Designing a minibinder against a bacterial HTH arsR-type domain-containing protein

Target: MKNPARAAALFHALADQTRLDILDELRGGECCVCELTDHLQAGQSRLSFHLKVLKDAGVIVDRRDGRWMYYSLNTDVIEELSGLVESFRLQKRSRRAASCG

Starting binder: MSREEALRFVKLGLKELDEAIAKGNKSVVREFKMFAEYMYENEKNLSEESKKILLKILEKYEEFVN

Computed backbone of the complex, before any changes:
Amino acid sequence: MKNPARAAALFHALADQTRLDILDELRGGECCVCELTDHLQAGQSRLSFHLKVLKDAGVIVDRRDGRWMYYSLNTDVIEELSGLVESFRLQKRSRRAASCG
Amino acid sequence: MSREEALRFVKLGLKELDEAIAKGNKSVVREFKMFAEYMYENEKNLSEESKKILLKILEKYEEFVN
């Protein structure tokens, strides 16, 4: 792993059920705060706190359109997370496994 | 976020906390402790007014749990 501090920050941002629910909602496309509060039945400030945590880590991005703020998944970071998890898989061709005596 | 956006954000947080306290929603009240700690540690554009509001949020949390 080339950057364990960054990896830890990314996984820390995901380690919350509300934030995972937000990411699940965003799989369908970008959403504004109002849509997310309605779907997740959460107060706007509480939801905005979780959005800020995800945004600060780079997992989501925002876009302003007039007076509305929209959030969407950061596909580059999602791919990075996928690669981080994949990097922990056992190698298929492990030449020498340590044996326990 | 801008200094002005941060101030509006923390003011809204205090309002939602007051509503949660009035309703006795303990889980939501506890989230505002985490909210205030995160903002203080991670938001760079906090005015002195915003910092005072975050402290007030923490004080109200402590009063609620004690």

All structures here are computed, and every change in binding is a prediction rather than a measurement.

1. Q: The starting binder is our incumbent, the best design so far. What does L12->M + E16->Q + F32->K + F35->Y do to it? A: It is expected to reduce affinity. In the incumbent's first helix, L12 lies against target Q44 and S45, and E16 hydrogen-bonds to the backbone of target Q44, S45 and R46. In the second, F32 rests on target R46 and F35 on target F49. The mutant cannot be placed reliably, so no single mutation can be blamed, though a lysine beside an arginine invites repulsion.

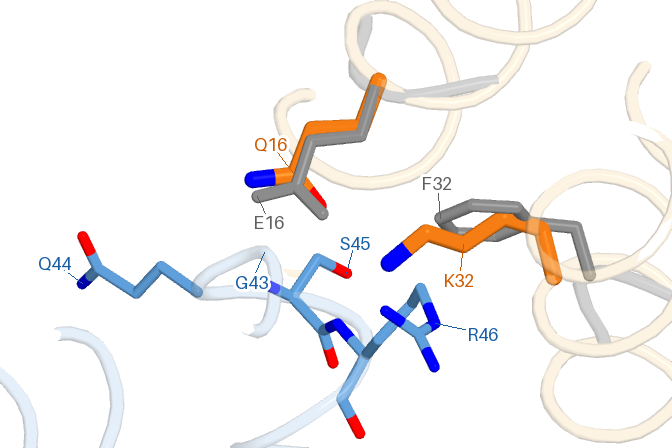
E16->Q and F32->K overlaid on the incumbent's pose near target G43 to R46, with old side chains gray, new ones orange and target residues blue. These views use one predicted model apiece and draw its polar contacts as dashes; a bond that most other predictions lack is treated as absent in the text.

2. Q: How does F9->L + M34->E fare, with a mutation in each of the first two helices? A: It is strongly favored by the calculation and becomes the incumbent. Leucine keeps the phenylalanine's contacts with target S45 and S48 but gives up target F49. Binder position 34 trades a glancing touch on target F49 for a negative charge near target D16. These contacts do not explain the gain, and neither mutation can claim it alone.

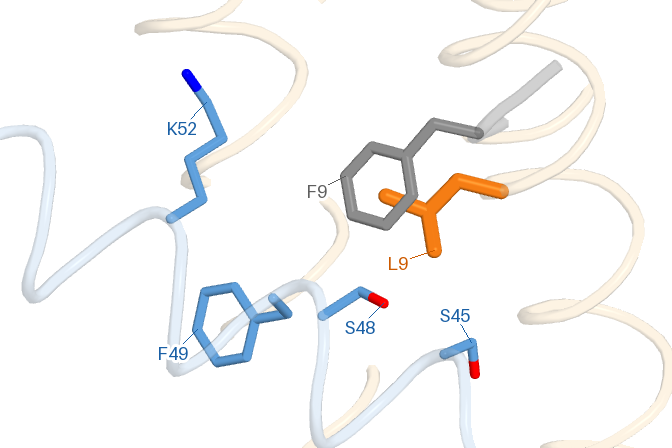
F9->L with target S45, S48, F49 and K52.

3. Q: What about N42->K, at the end of the second helix? A: It is predicted to be harmless but no help, and the incumbent stays. The asparagine only grazes target K52, and the lysine finds no lasting partner, which suggests that this position contributes little.

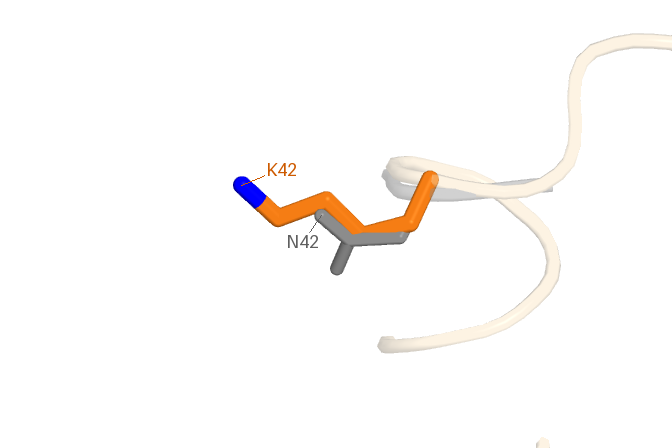
N42->K, with no target residue near enough to be drawn.

4. Q: What follows from G13->L + V28->A + F35->M + M39->F? A: This mutant is expected to be a much weaker binder. L13, like the glycine, just brushes target S45. A28 loses the valine's contact with target R46, M35 reaches target R46 as well as F49, and F39 stays on target K52. Binder N42 gains a backbone hydrogen bond to target K52, but binder E16 loses its bonds to the backbone of target Q44 and S45. That disturbance may outweigh the gains.

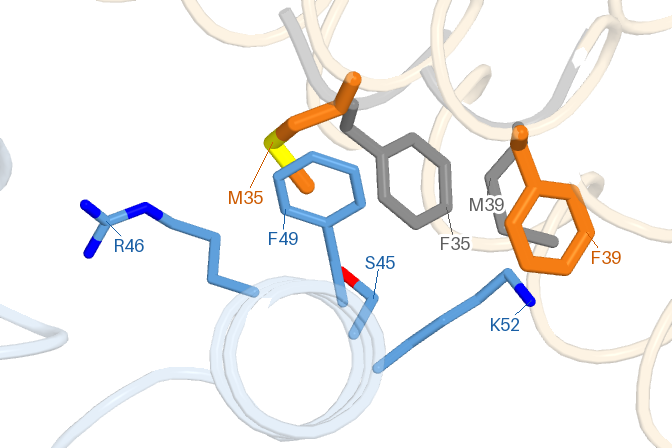
F35->M and M39->F with target S45, R46, F49 and K52.

5. Q: What happens with E31->Y alone, in the second helix? A: It is predicted to impair binding severely. The glutamate forms a salt bridge with target R46 and a hydrogen bond with target H50, whereas the mutant has no dependable pose. Tyrosine is bulky and uncharged, and this basic patch probably needs an acidic partner.

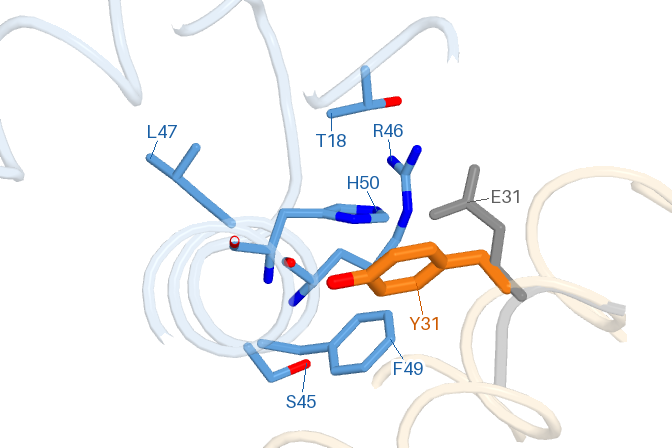
E31->Y overlaid on the incumbent's pose near target T18, R46 and H50.

6. Q: How does the binder respond to E16->Q + Y38->H? A: The pair is heavily disfavored by the calculation, and no trustworthy complex emerges. E16->Q removes the charge facing the backbone of target Q44 and S45. Y38->H shortens a second-helix residue that covers target F49, K52 and V53 and hydrogen-bonds to target D56. Either mutation could be responsible.

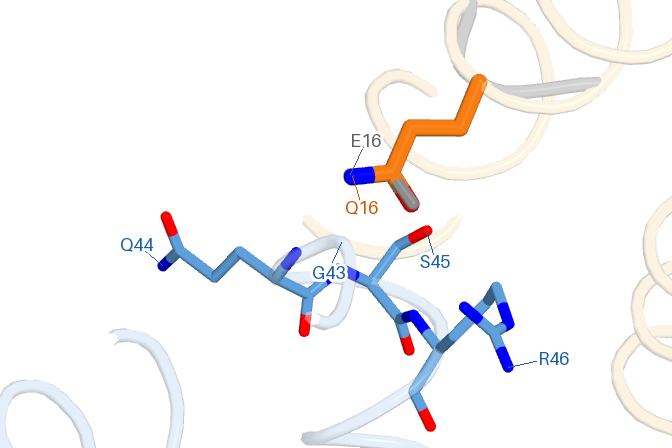
E16->Q overlaid on the incumbent's pose near target G43 to R46.

7. Q: What is the effect of L12->G, in the first helix? A: It is expected to enhance affinity, and this mutant takes over as incumbent. Leucine lies against target Q44 and S45, while glycine hardly reaches S45. Yet the backbone of binder L9 now hydrogen-bonds to target S45, and binder E31 to target T18. Glycine usually costs helix stability, but here removing the side chain may let the binder settle closer.

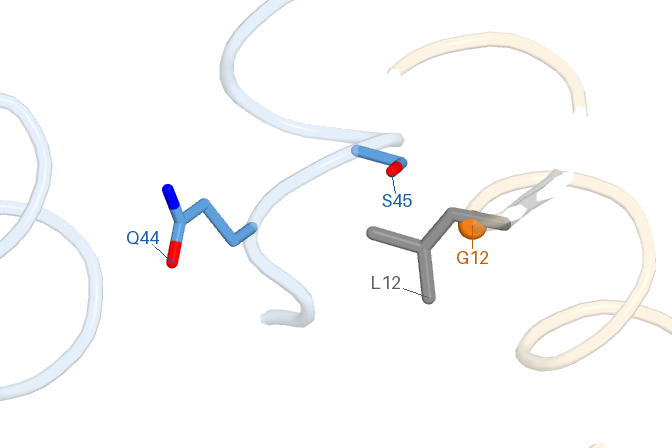
L12->G with target Q44 and S45.

8. Q: And Y38->W, one aromatic residue for another? A: It is predicted to be very harmful. Tryptophan still covers target F49, K52 and V53, but the hydrogen bond to target D56 disappears, and binder M39 comes away from target K52. Ring contact alone seems insufficient: tyrosine's hydroxyl probably sits where the aspartate can accept a bond.

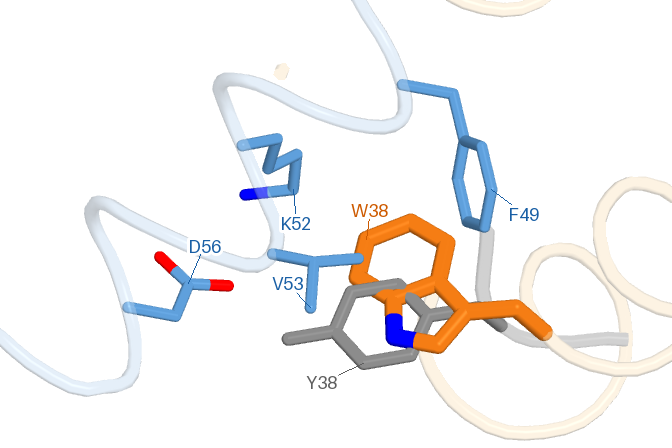
Y38->W with target F49, K52, V53 and D56.

9. Q: Where does E16->N + V28->I + E31->L + M39->L lead? A: A large drop in affinity is expected, and the binder's position becomes uncertain. The mutations at binder positions 28 and 39 keep hydrophobic residues where the incumbent meets target R46 and K52. The likelier culprits remove E16's carboxylate from the target backbone and E31's from target T18, R46 and H50.

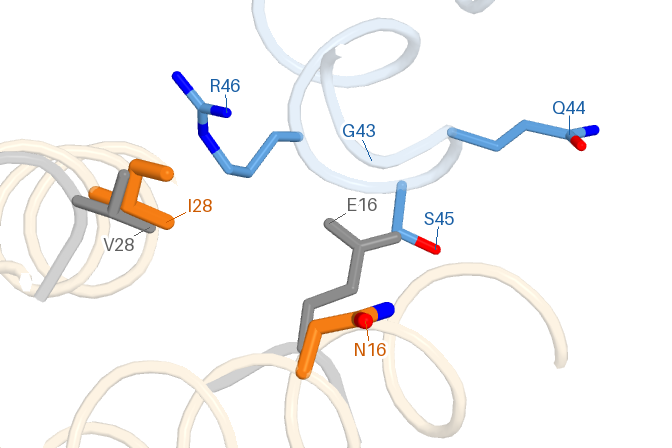
E16->N and V28->I overlaid on the incumbent's pose near target G43 to R46.

10. Q: What if the first helix carries G12->E + E16->Q? A: Binding is predicted to be greatly impaired, and the mutant lacks a convincing pose. An acid one turn earlier does not appear to substitute for E16 on the backbone of target Q44 to R46. It also returns bulk beside target S45, where removing leucine is favored.

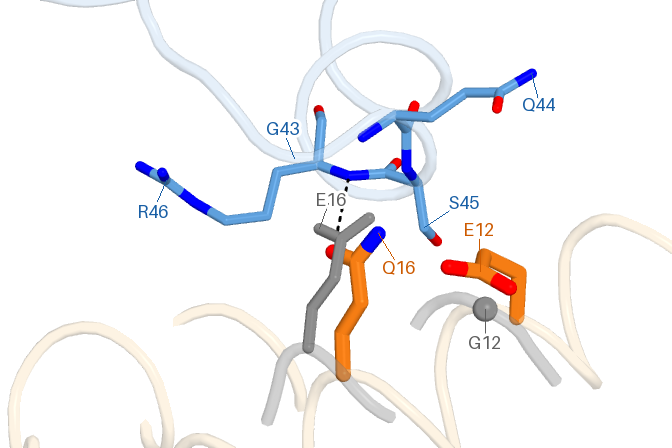
G12->E and E16->Q with target G43 to R46.

11. Q: How does M1->R + F32->Y + F35->V + M39->L compare with the incumbent? A: It is expected to bind far more weakly. R1 loses the methionine's faint touch on target K52. Y32 stays on target R46, V35 stays on target F49, and L39 adds target F49 to its contact with K52. However, the binder shifts: its Y38 leaves target F49 and K52 and loses the bond to D56, while its E31 nears the like-charged target D16. Displacing the tyrosine plausibly accounts for part of the loss.

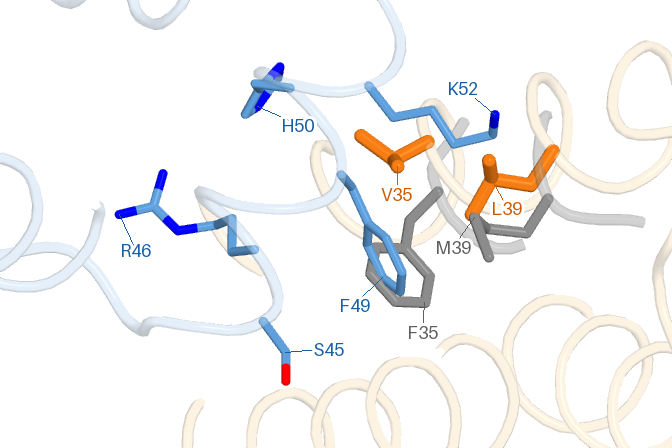
F35->V and M39->L with target R46, F49, H50 and K52.

12. Q: What comes of S27->R + F35->M + N42->K + I57->F? A: The set is predicted to improve binding and gives us a new incumbent. Where serine has no steady partner, the second helix's R27 reaches target Q17 and hydrogen-bonds to target T18, despite the positive target R46 nearby. M35 keeps the contact with target F49, while K42 and the third helix's F57 make no stable target contact. Binder E31 now presses on target H50 and binder E43 on target K52, though binder Y38 and M39 leave that lysine. The arginine's reach is a plausible source of the gain, but it is not tested alone.

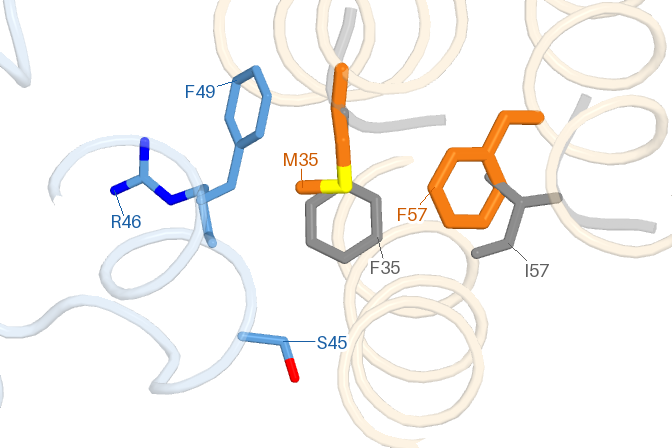
F35->M and I57->F with target S45, R46 and F49.

13. Q: What does E16->T do by itself? A: The calculation strongly disfavors it. Threonine only skims target S45 and R46, and the glutamate's bonds to the target backbone are gone. New contacts from binder L9 and G12 do not compensate. Target Q44 to R46 begin a helix, where exposed backbone NH groups suit a negative charge, and threonine is probably too short, as well as uncharged, to cap them.

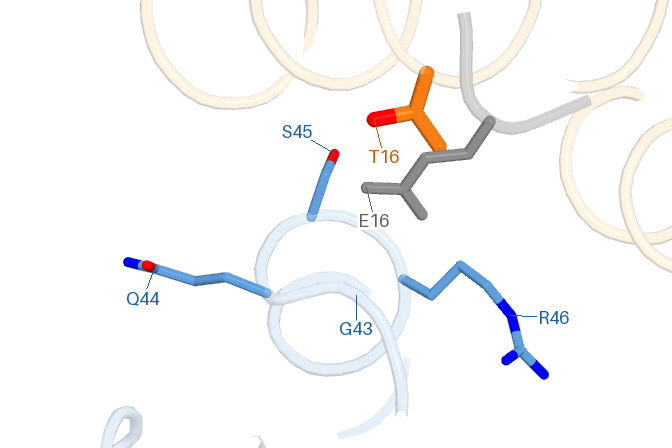
E16->T with target G43 to R46.

14. Q: What is the outcome of G12->D + F32->W? A: It is predicted to be highly harmful. Aspartate, like glycine, scarcely meets target S45. Tryptophan extends the phenylalanine's contact with target R46 to S45 and F49, but binder E31 no longer lies snugly against target R46 and H50, and binder Y38 leaves target F49. The added bulk at either position may push these residues out of place.

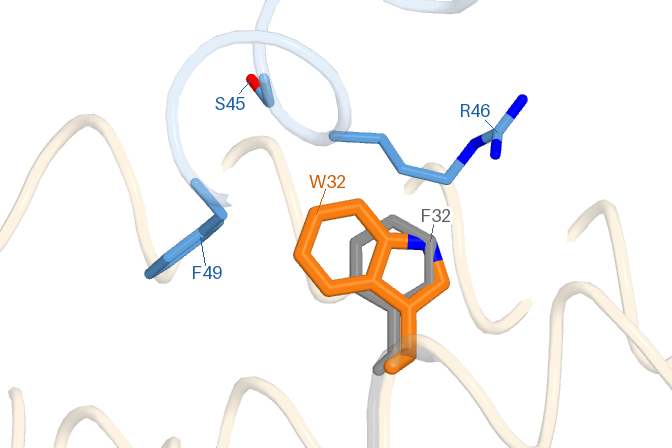
F32->W with target S45, R46 and F49.

15. Q: And if the only mutation is E16->L? A: Affinity is expected to fall sharply, and no credible binding arrangement is found. Leucine's side chain cannot accept hydrogen bonds, so it presumably has no way to replace the glutamate's hold on the backbone of target Q44 to R46.

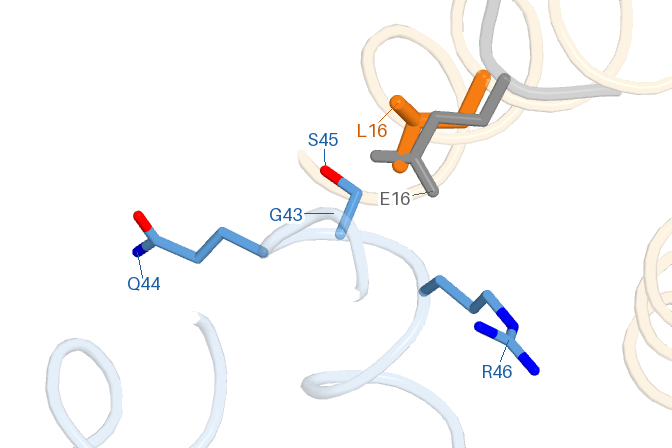
E16->L with target G43 to R46.

16. Q: What should we make of L9->F + F32->L + Y38->W + E43->A? A: A much weaker binder is expected. F9 stays on target S45 and adds a backbone hydrogen bond, and L32 stays on target R46. W38 touches target F49 and K52 but loses the tyrosine's contact with V53 and its bond to D56. In the loop after the second helix, A43 gives up the salt bridge to target K52. Y38->W is strongly disfavored alone, so the cost of the others is unclear.

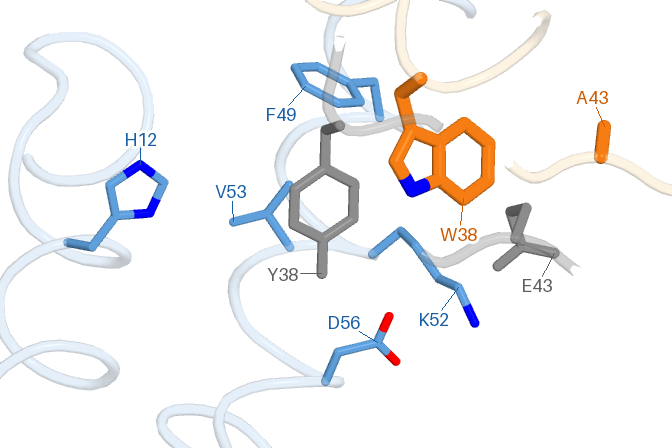
Y38->W and E43->A with target F49, K52, V53 and D56.

17. Q: What results from E16->I + E31->Y + F32->L + E34->L? A: The combination is predicted to impair binding badly, leaving the pose unresolved. E34->L removes a charge near target D16, and F32->L shrinks the residue on target R46. Any benefit is probably swamped by losing both E16's bonds to the target backbone and E31's salt bridge to target R46.

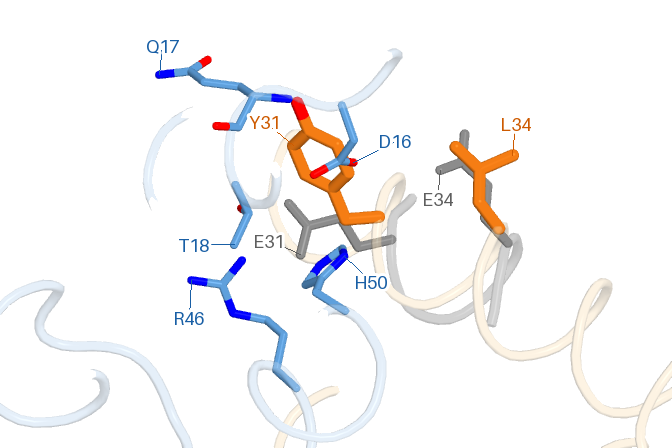
E31->Y and E34->L overlaid on the incumbent's pose near target D16, T18, R46 and H50.

18. Q: How about E16->M + E31->D + E34->A + M35->E? A: It is expected to reduce affinity greatly, and the binder finds no well-defined seat. Methionine lacks E16's carboxylate, and D31 keeps its charge but may fall short of target T18, R46 and H50. A34 removes an acid near target D16, while E35 puts one where methionine meets the hydrophobic target F49. These effects cannot be separated.

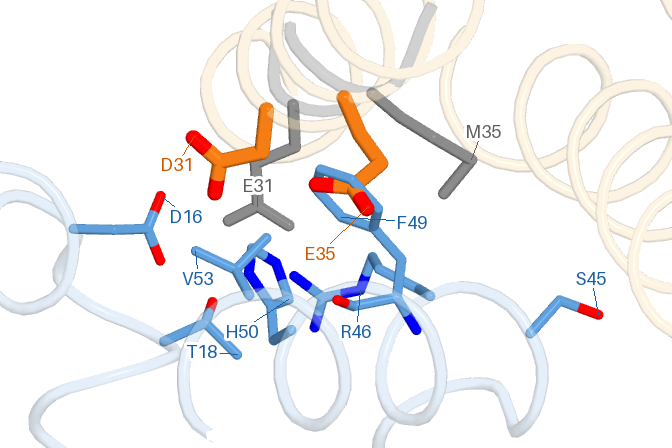
E31->D and M35->E overlaid on the incumbent's pose near target T18, R46, F49 and H50.

19. Q: What does E16->Y bring? A: It is strongly disfavored by the calculation. Tyrosine lies against target G43 and S45 as glutamate does, but makes none of the backbone hydrogen bonds, and binder E31 fits less closely against target R46. Filling the space is apparently no substitute for capping the target helix.

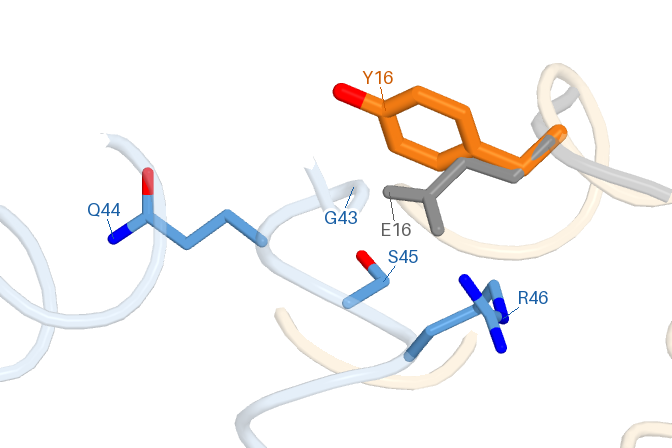
E16->Y with target G43 to R46.

The best design overall is mutant 12, which carries F9->L + L12->G + S27->R + M34->E + F35->M + N42->K + I57->F. It has a confidently modelled interface and is expected to be a much stronger binder than the starting design.

Final binder: MSREEALRLVKGGLKELDEAIAKGNKRVVREFKEMAEYMYEKEKNLSEESKKILLKFLEKYEEFVN

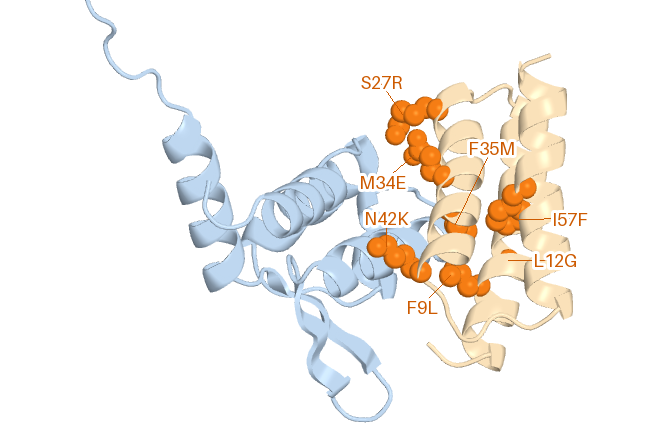
The whole final complex, with the target pale blue, the binder pale orange and the side chains that differ from the start as orange spheres.

What does this target want? The predictions favor three anchors on the binder: glutamate at 16 to cap the backbone of target Q44 to R46, glutamate at 31 to pair with target R46 and hydrogen-bond to target T18 and H50, and tyrosine at 38 to lie on target F49 and V53 and bond to target D56. Every single mutation tried at these positions is strongly disfavored.

Around the anchors, the predictions favor glycine over leucine at binder position 12, beside target S45. Leucine at 9, arginine at 27, glutamate at 34 and methionine at 35 belong to favored combinations, though none is tested alone. The best design also keeps hydrophobic V28 and F32 against target R46, and E43 paired with target K52, while position 42 seems to matter little. The predictions argue against neutralizing either anchoring glutamate, trading the tyrosine for a larger ring, or adding contacts that pull these anchors out of position.